# Minibinder design against a phage-derived Gp49-like protein

A phenylalanine on a strand near the N-terminus is the landmark of this site on a phage-derived Gp49-like protein from Flavobacterium. Nearby helices present a mix of hydrophobic and charged side chains.

Target sequence: MEVKFAKQVGEFLQKVDLKHRIKIIENIELATNNINSNLLKKLTNEIWEFRTRIQGIHYRILCFWDKRDKENTIIFCSNGFIKKTNKTPLNEITKANKIHTEYFT

Starting binder, 82 residues: DKKEKKAKRMMRTFYKKALAVLLQIIEKNSSNGEFDFTKYLKILKKFKKKLEKIAEENKDNPKKVKKKFIEEFPEFKEKIKQ

This is the structural model for those sequences.
Amino acid sequence: MEVKFAKQVGEFLQKVDLKHRIKIIENIELATNNINSNLLKKLTNEIWEFRTRIQGIHYRILCFWDKRDKENTIIFCSNGFIKKTNKTPLNEITKANKIHTEYFT
Amino acid sequence: DKKEKKAKRMMRTFYKKALAVLLQIIEKNSSNGEFDFTKYLKILKKFKKKLEKIAEENKDNPKKVKKKFIEEFPEFKEKIKQ
Repeated sequence: MEVKFAKQVGEFLQKVDLKHRIKIIENIELATNNINSNLLKKLTNEIWEFRTRIQGIHYRILCFWDKRDKENTIIFCSNGFIKKTNKTPLNEITKANKIHTEYFT
Repeated sequence: DKKEKKAKRMMRTFYKKALAVLLQIIEKNSSNGEFDFTKYLKILKKFKKKLEKIAEENKDNPKKVKKKFIEEFPEFKEKIKQ
């Protein structure tokens, strides 16, 4: 299994407090081990989210799967944001879908 | 038990130190476009397993566990320098 970050994810993480960045990366590592499925949740047919809560802040990193290689699954992380409501913002899903389309073209 | 809980707390501390070093690499590489995190996830998982083995083998001696964790950390730093 491979995990890749789009530039936008790196840029987002640079703006996040170091303690919170550490927790986000830890949760990605845990989710890739399938120890806690609550850390990675499906949003749409194609788009999934990594979830992190720390100090009352809800971090999300949107991603999608590339399973074209049967022996090597890729998780591609497209964009990150702070969730301020109970619903993932439509503009962030739109960004992820655009990146998904570009990735597969 | 109390010794086992202390060993687990120390293990989490050193694992988070390894994560902090890894974040510096991510920050450096994010300006060059997409970043492949796979190699560093594999390194982290191997390091975590090594800490778990040390903690289990020395579960009744937290002082020895701490000493061994400190000895393992320079190796992690050396590998991620590449």

All structures and binding outcomes here are computational estimates, and none has been measured.

The starting binder's first helix lays L19 and L23 against target I22 and I25. A loop follows, its backbone hydrogen-bonding to the target strand at V3 and that phenylalanine, F5. The second helix reaches target V3, E29 and N33. Each variant is compared with the parent sequence, the best design up to that point.

## 1. A20K and F35T

Grafting A20K and F35T onto the starting binder improves its predicted grip. In the first helix, lysine packs on target I22, which alanine only grazed. In the loop, threonine hydrogen-bonds to target Q14, giving up phenylalanine's packing and backbone bond with target F5. The pose shifts: binder K16 pairs with target E26, and binder F37 reaches target G10 and L13, while the first helix loses packing on target I25 and E26. Neither substitution can be credited separately, and both are carried forward.

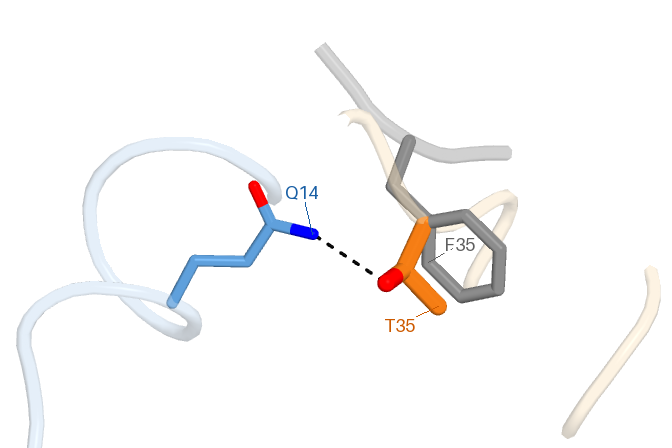
F35T beside target Q14, with the old binder laid onto the new pose, the old side chain gray, the new one orange and target residues blue. These views use one predicted model apiece and draw its polar contacts as dashes; the description keeps to bonds found in a majority of the models.

## 2. E27I

For E27I, predicted binding deteriorates sharply relative to the parent sequence. This first-helix glutamate forms a salt bridge with target R21, which isoleucine cannot do, and the variant has no reliable pose. A hydrophobic side chain probably suits this polar spot poorly. E27 stays.

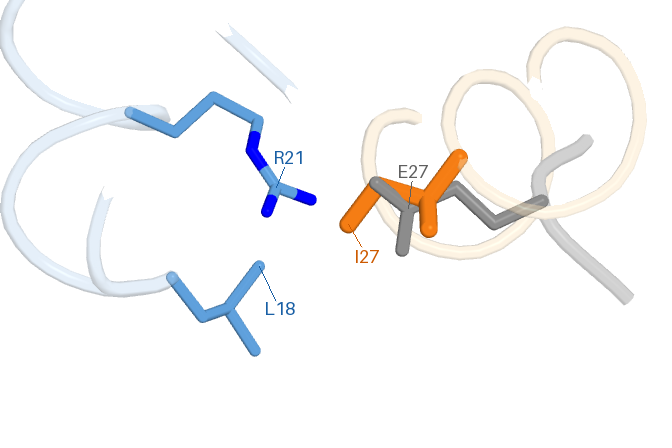
E27I with target L18 and R21.

## 3. F37V and L41V

With F37V and L41V in place, predicted binding falls steeply. Binder F37, in the loop, spans target F5, G10, L13, Q14, R21 and I25, while L41, in the second helix, covers target V3, F5 and E29. Shrinking both may leave too little hydrophobic contact, though the blame cannot be divided here. No dependable pose emerges, and the pair is dropped.

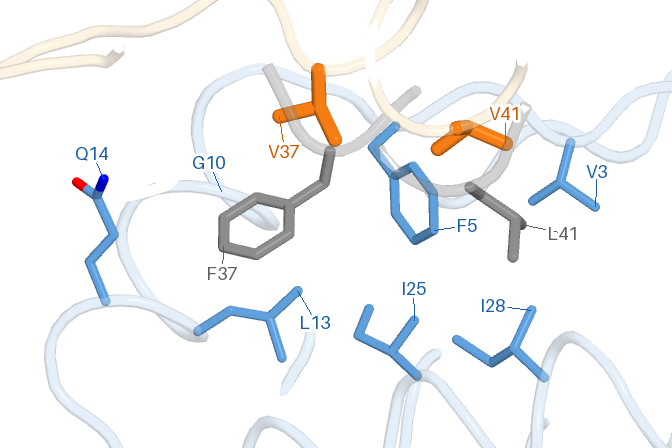
F37V and L41V laid onto the earlier design's pose, with target V3, F5, G10, L13, Q14, I25 and I28.

## 4. K16A

The K16A variant is predicted to bind far worse. In the first helix, lysine sits near the like charge of target K23 but forms a salt bridge with target E26. Alanine removes both interactions, and the complex can no longer be modelled with confidence. In this pose, the attraction seems to outweigh the repulsion. K16 is retained.

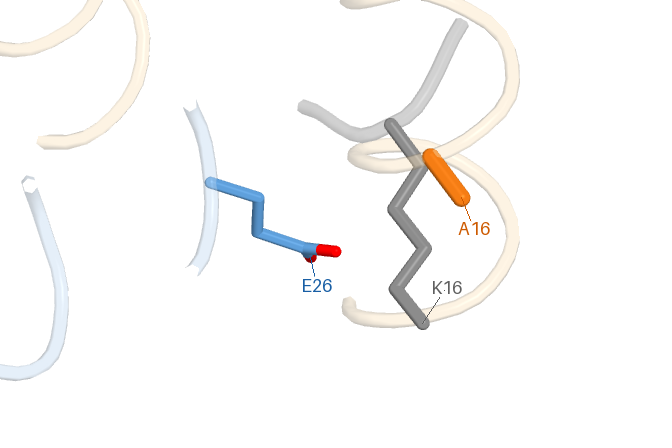
K16A with target E26.

## 5. L23V and K48E

Adding L23V and K48E to the parent sequence greatly loosens its predicted grip. Binder L23 rests on target L18, and K48, in the second helix, packs and forms a salt bridge with target E29. Valine has less reach, and glutamate would put one acid next to another. Either could explain the lack of a convincing pose, and neither is kept.

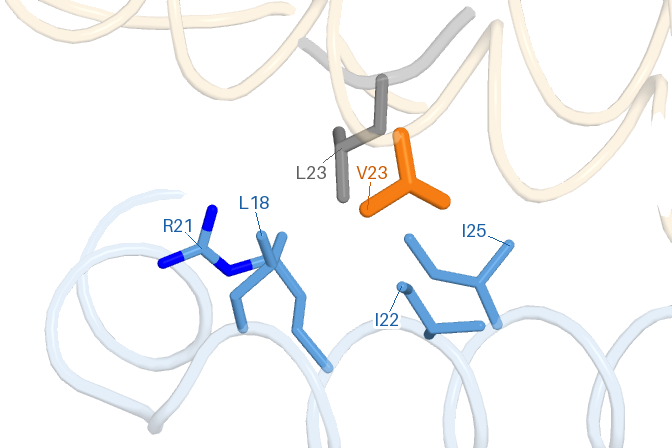
L23V with target L18, R21, I22 and I25.

## 6. F37I

For F37I, computed binding improves. Isoleucine gives up the ring's broad reach across the target's helices, instead packing on target V3 and F5 and making a backbone hydrogen bond with V3. The pose shifts, returning binder L19 and L23 to target I25 and binder Y15 to target E26. Binder K16 loses its salt bridge and T35 its bond to target Q14.

Isoleucine favors extended backbone conformations, so it may help the loop lie along the strand and let the first helix settle. F37I joins the parent sequence.

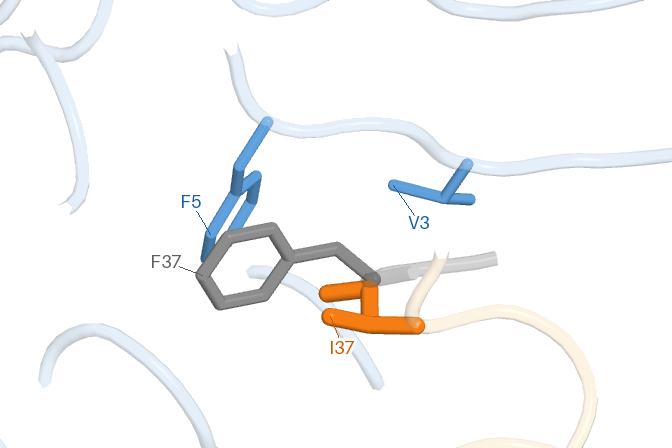
F37I with target V3 and F5, the old binder laid onto the new pose.

## 7. T38V

With T38V in place, predicted binding drops heavily. At the start of the second helix, threonine packs on target E2 and hydrogen-bonds to the backbone of target V3. Valine is nearly the same shape but has no hydroxyl, and it yields no trustworthy pose. That points to the hydroxyl as an anchor at the strand edge. T38 stays.

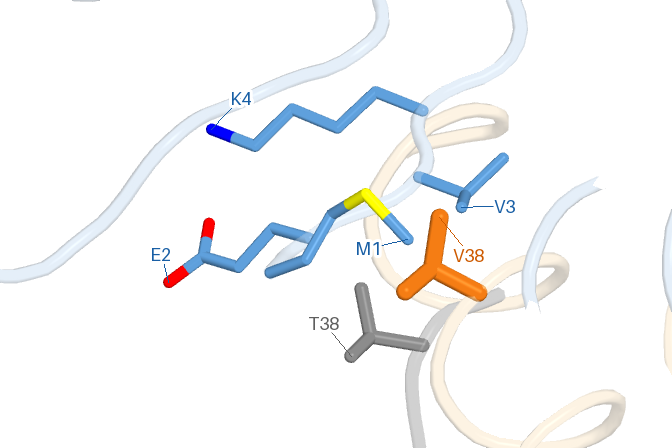
T38V laid onto the earlier design's pose, with target M1, E2, V3 and K4.

## 8. D36Q

The D36Q variant is expected to bind much worse. In the loop, glutamine replaces aspartate's like-charge approach to target E2 with a hydrogen bond and still packs on target K4. That looks favorable, so the local contacts do not explain the result, although binder L19 does lose target I25. D36 is kept.

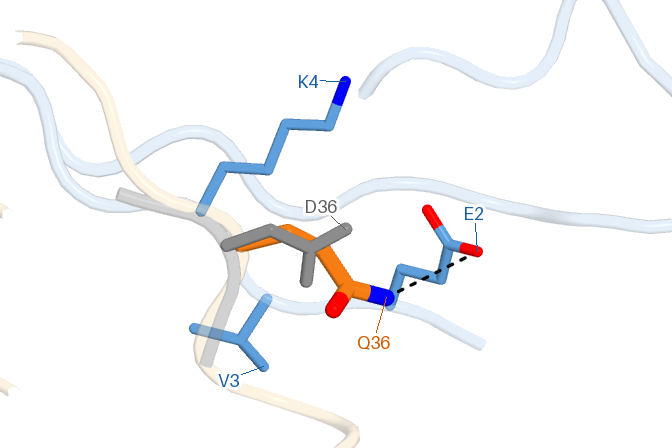
D36Q with target E2, V3 and K4.

## 9. L41V

Introducing L41V alone greatly weakens the modelled grip. Leucine extends from the second helix to both target V3 and E29, whereas valine reaches only E29. New packing by binder K45 on E29 does not make up the difference. The lost hydrophobic contact with the strand is a likely cause, and valine is also a poorer helix former. L41 remains.

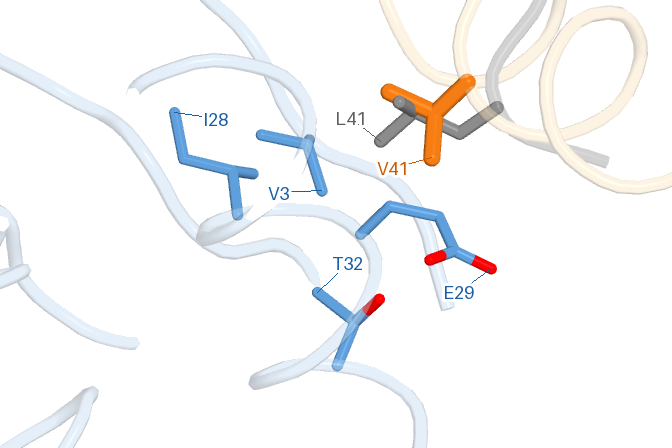
L41V with target V3, I28, E29 and T32.

## 10. L23Q and L41Y

For L23Q with L41Y, predicted binding deteriorates severely. The polar glutamine keeps target R21 but loses I22 and I25. Tyrosine adds target F5, I25 and I28 to leucine's contacts, and the pose shifts. Binder I37 and T38 gain contacts, but L19 leaves target I25, I26 leaves target F5, and E34 loses its salt bridge with target K4. The ring may displace the first helix, or glutamine may fail to hold it. Both are discarded.

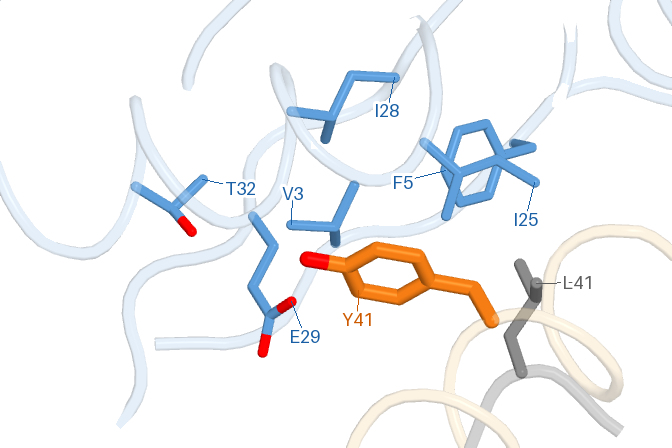
L41Y with target V3, F5, I25, I28, E29 and T32, the old binder laid onto the new pose.

## 11. K45A

With K45A in place, computed binding falls. Lysine reaches from the second helix to pack against and hydrogen-bond with target N33, while alanine merely brushes target E29. A long polar side chain appears useful at this edge of the site, so K45 stays.

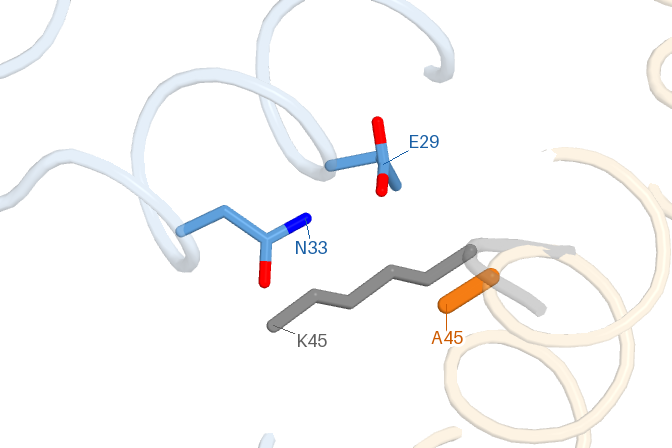
K45A with target E29 and N33.

## 12. S30D

The S30D variant is predicted to bind far less well. Serine, late in the first helix, makes only glancing contact with target K7 and G10, and aspartate leaves the binder without a reliable pose. The sparse contacts give no clear cause, though a charged group may be hard to fit so near the target's backbone. S30 is retained.

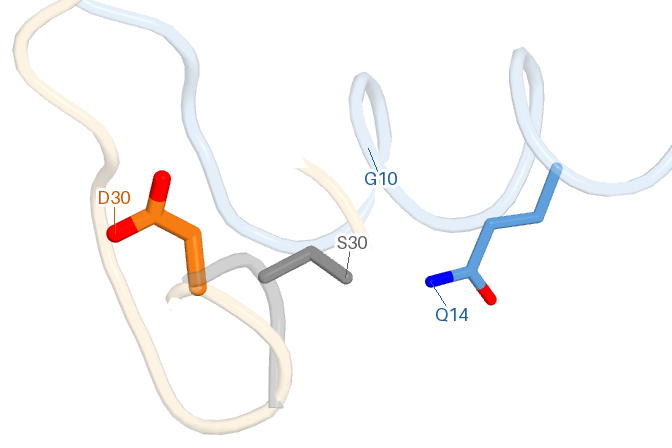
S30D with target G10 and Q14.

## 13. L23F

Placing L23F in the parent sequence loosens its predicted grip considerably. Phenylalanine keeps target R21 and I25 but trades I22 for L18. Both side chains are hydrophobic, so shape is the likelier issue: a flat ring may nest against the target's isoleucines less well than a branched chain. The substitution is dropped.

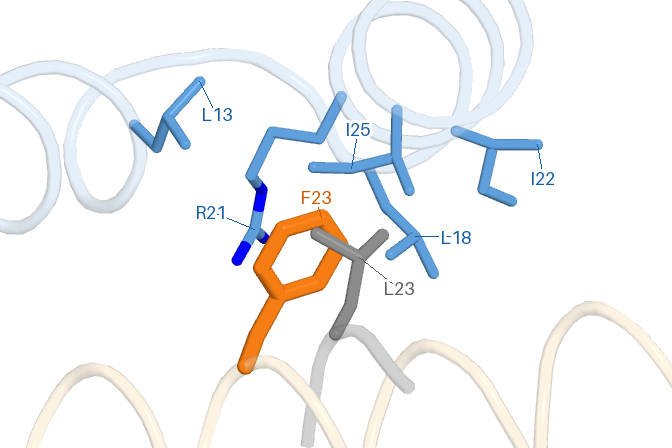
L23F with target L13, L18, R21, I22 and I25.

## 14. Y15K and I26H

For Y15K with I26H, expected binding declines steeply. In the first helix, Y15 packs on target E26 and I26 on target F5. Lysine could in principle pair with the glutamate, but no credible pose forms. Losing the tyrosine ring, putting polar histidine against F5, or both may be responsible. Neither is carried forward.

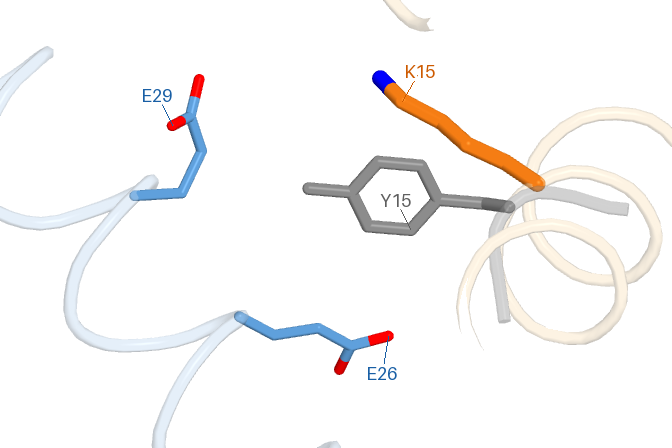
Y15K with target E26 and E29.

## 15. S30E

With S30E in place, predicted binding falls a long way. Glutamate only skims target G10, E11 and Q14, and binder I26 loses its packing on target F5. As with aspartate, a larger, acidic side chain seems to disturb the fit without finding a partner. Serine stays.

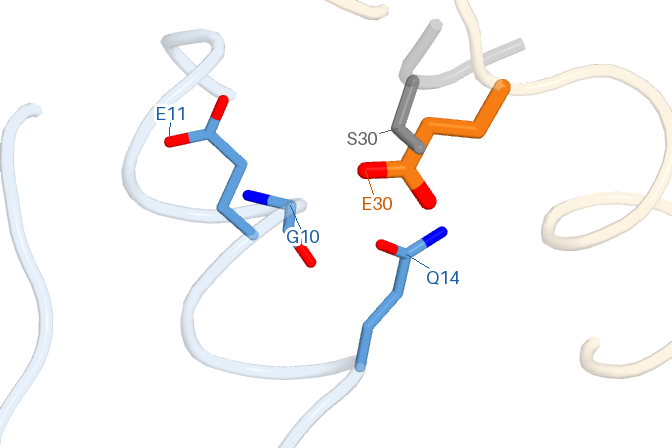
S30E with target G10, E11 and Q14.

## 16. L23V and E34D

The variant with L23V and E34D is predicted to bind worse. Valine still touches target R21, I22 and I25, but binder L19 loses target I25 and binder Y15 loses target E26. In the loop, aspartate bonds to the backbone of target K7, giving up glutamate's salt bridge with target K4 and packing on target F76. Either shortening could be at fault, and neither is kept.

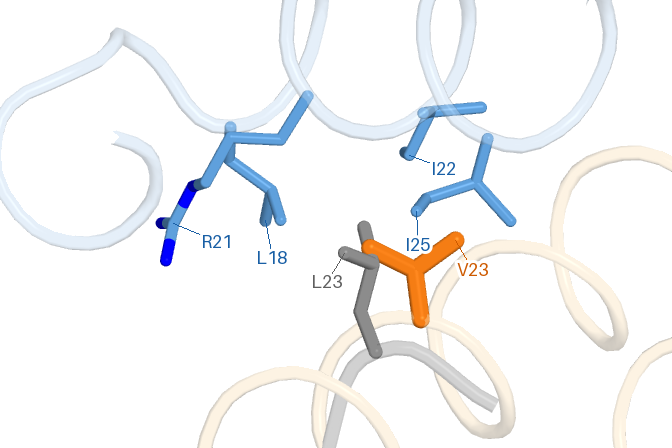
L23V with target L18, R21, I22 and I25.

## 17. L23I

Grafting L23I onto the parent sequence leaves its predicted grip about the same. Isoleucine keeps target R21, I22 and I25 and adds L18. Elsewhere, binder K48 gains a salt bridge with target E29 as binder E34 loses its own with target K4. An aliphatic side chain of leucine's size seems to be what this position needs. With no clear gain, L23 stays.

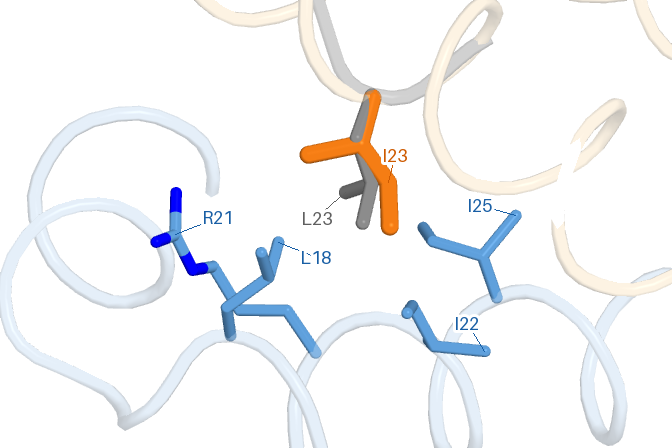
L23I with target L18, R21, I22 and I25.

## 18. G33D and T38K

For G33D with T38K, modelled binding deteriorates drastically. The loop glycine lies lightly against target F5 and K7, and aspartate would restrict its backbone. Lysine removes the threonine hydroxyl beside target V3, despite offering a positive charge to target E2. No dependable pose results. T38V suggests that losing the hydroxyl could suffice, so the effect of G33D is unresolved. Both are dropped.

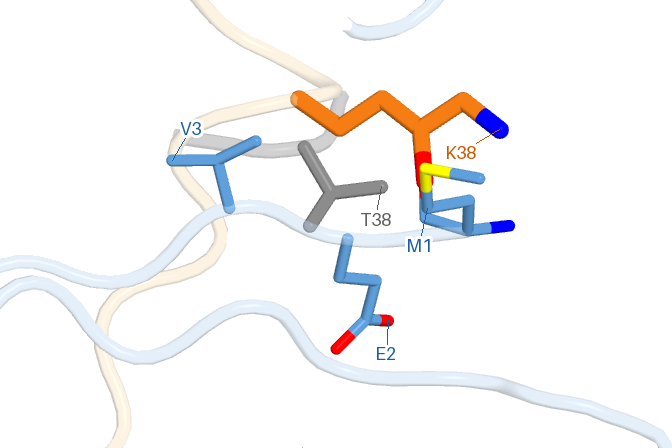
T38K with target M1, E2 and V3.

## 19. L19I

With L19I in place, predicted binding rises. Isoleucine packs from the first helix on the same target residues as leucine: I22, I25 and E26. Binder S30 now rests on target G10 and binder K48 pairs with target E29, while binder E27 and E34 lose their salt bridges with target R21 and K4. The different branching may seat the helix more snugly, though the contacts do not settle the cause. L19I is kept.

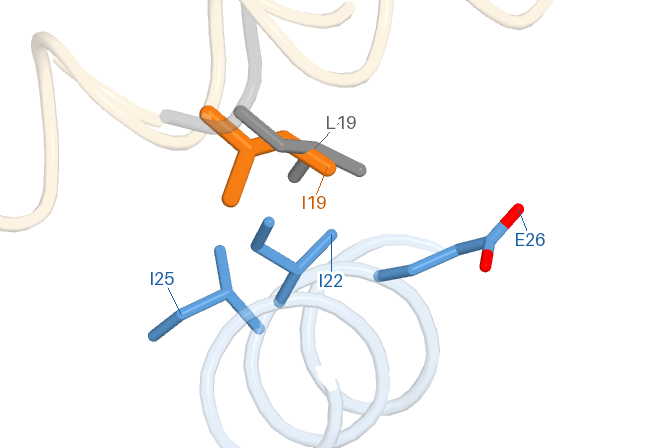
L19I with target I22, I25 and E26.

## The resulting design

The best design carries L19I, A20K, F35T and F37I. It is predicted to bind far better than the starting binder, with a confidently modelled interface.

Final sequence: DKKEKKAKRMMRTFYKKAIKVLLQIIEKNSSNGETDITKYLKILKKFKKKLEKIAEENKDNPKKVKKKFIEEFPEFKEKIKQ

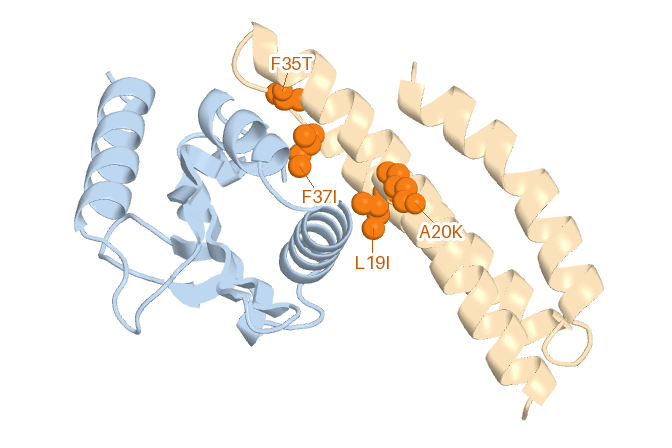
The whole final complex, with the target pale blue, the binder pale orange and the side chains that differ from the start as orange spheres.

## What this target wants from a binder

The predictions favor aliphatic packing on target I22 and I25, with isoleucine at binder position 19 and leucine or isoleucine at 23. They also favor pairing with the target strand, where binder T35 and I37 make backbone bonds to F5 and V3. Position 38 appears to need threonine's hydroxyl, position 37 does better with isoleucine than phenylalanine, and position 41 needs leucine's reach to V3. Binder I26 also covers target F5.

Around that core, the predictions favor long polar side chains: binder K45 toward target N33, K16 near target I22 and E26, and E27 near target Q14 and R21. Binder R12 and K48 meet target E26 and E29, though individual salt bridges come and go even among the improved designs.

The changes to avoid, as modelled, are phenylalanine at binder position 23, isoleucine at 27, acids at 30, glutamine at 36, valine at 38 or 41, and alanine at 16 or 45.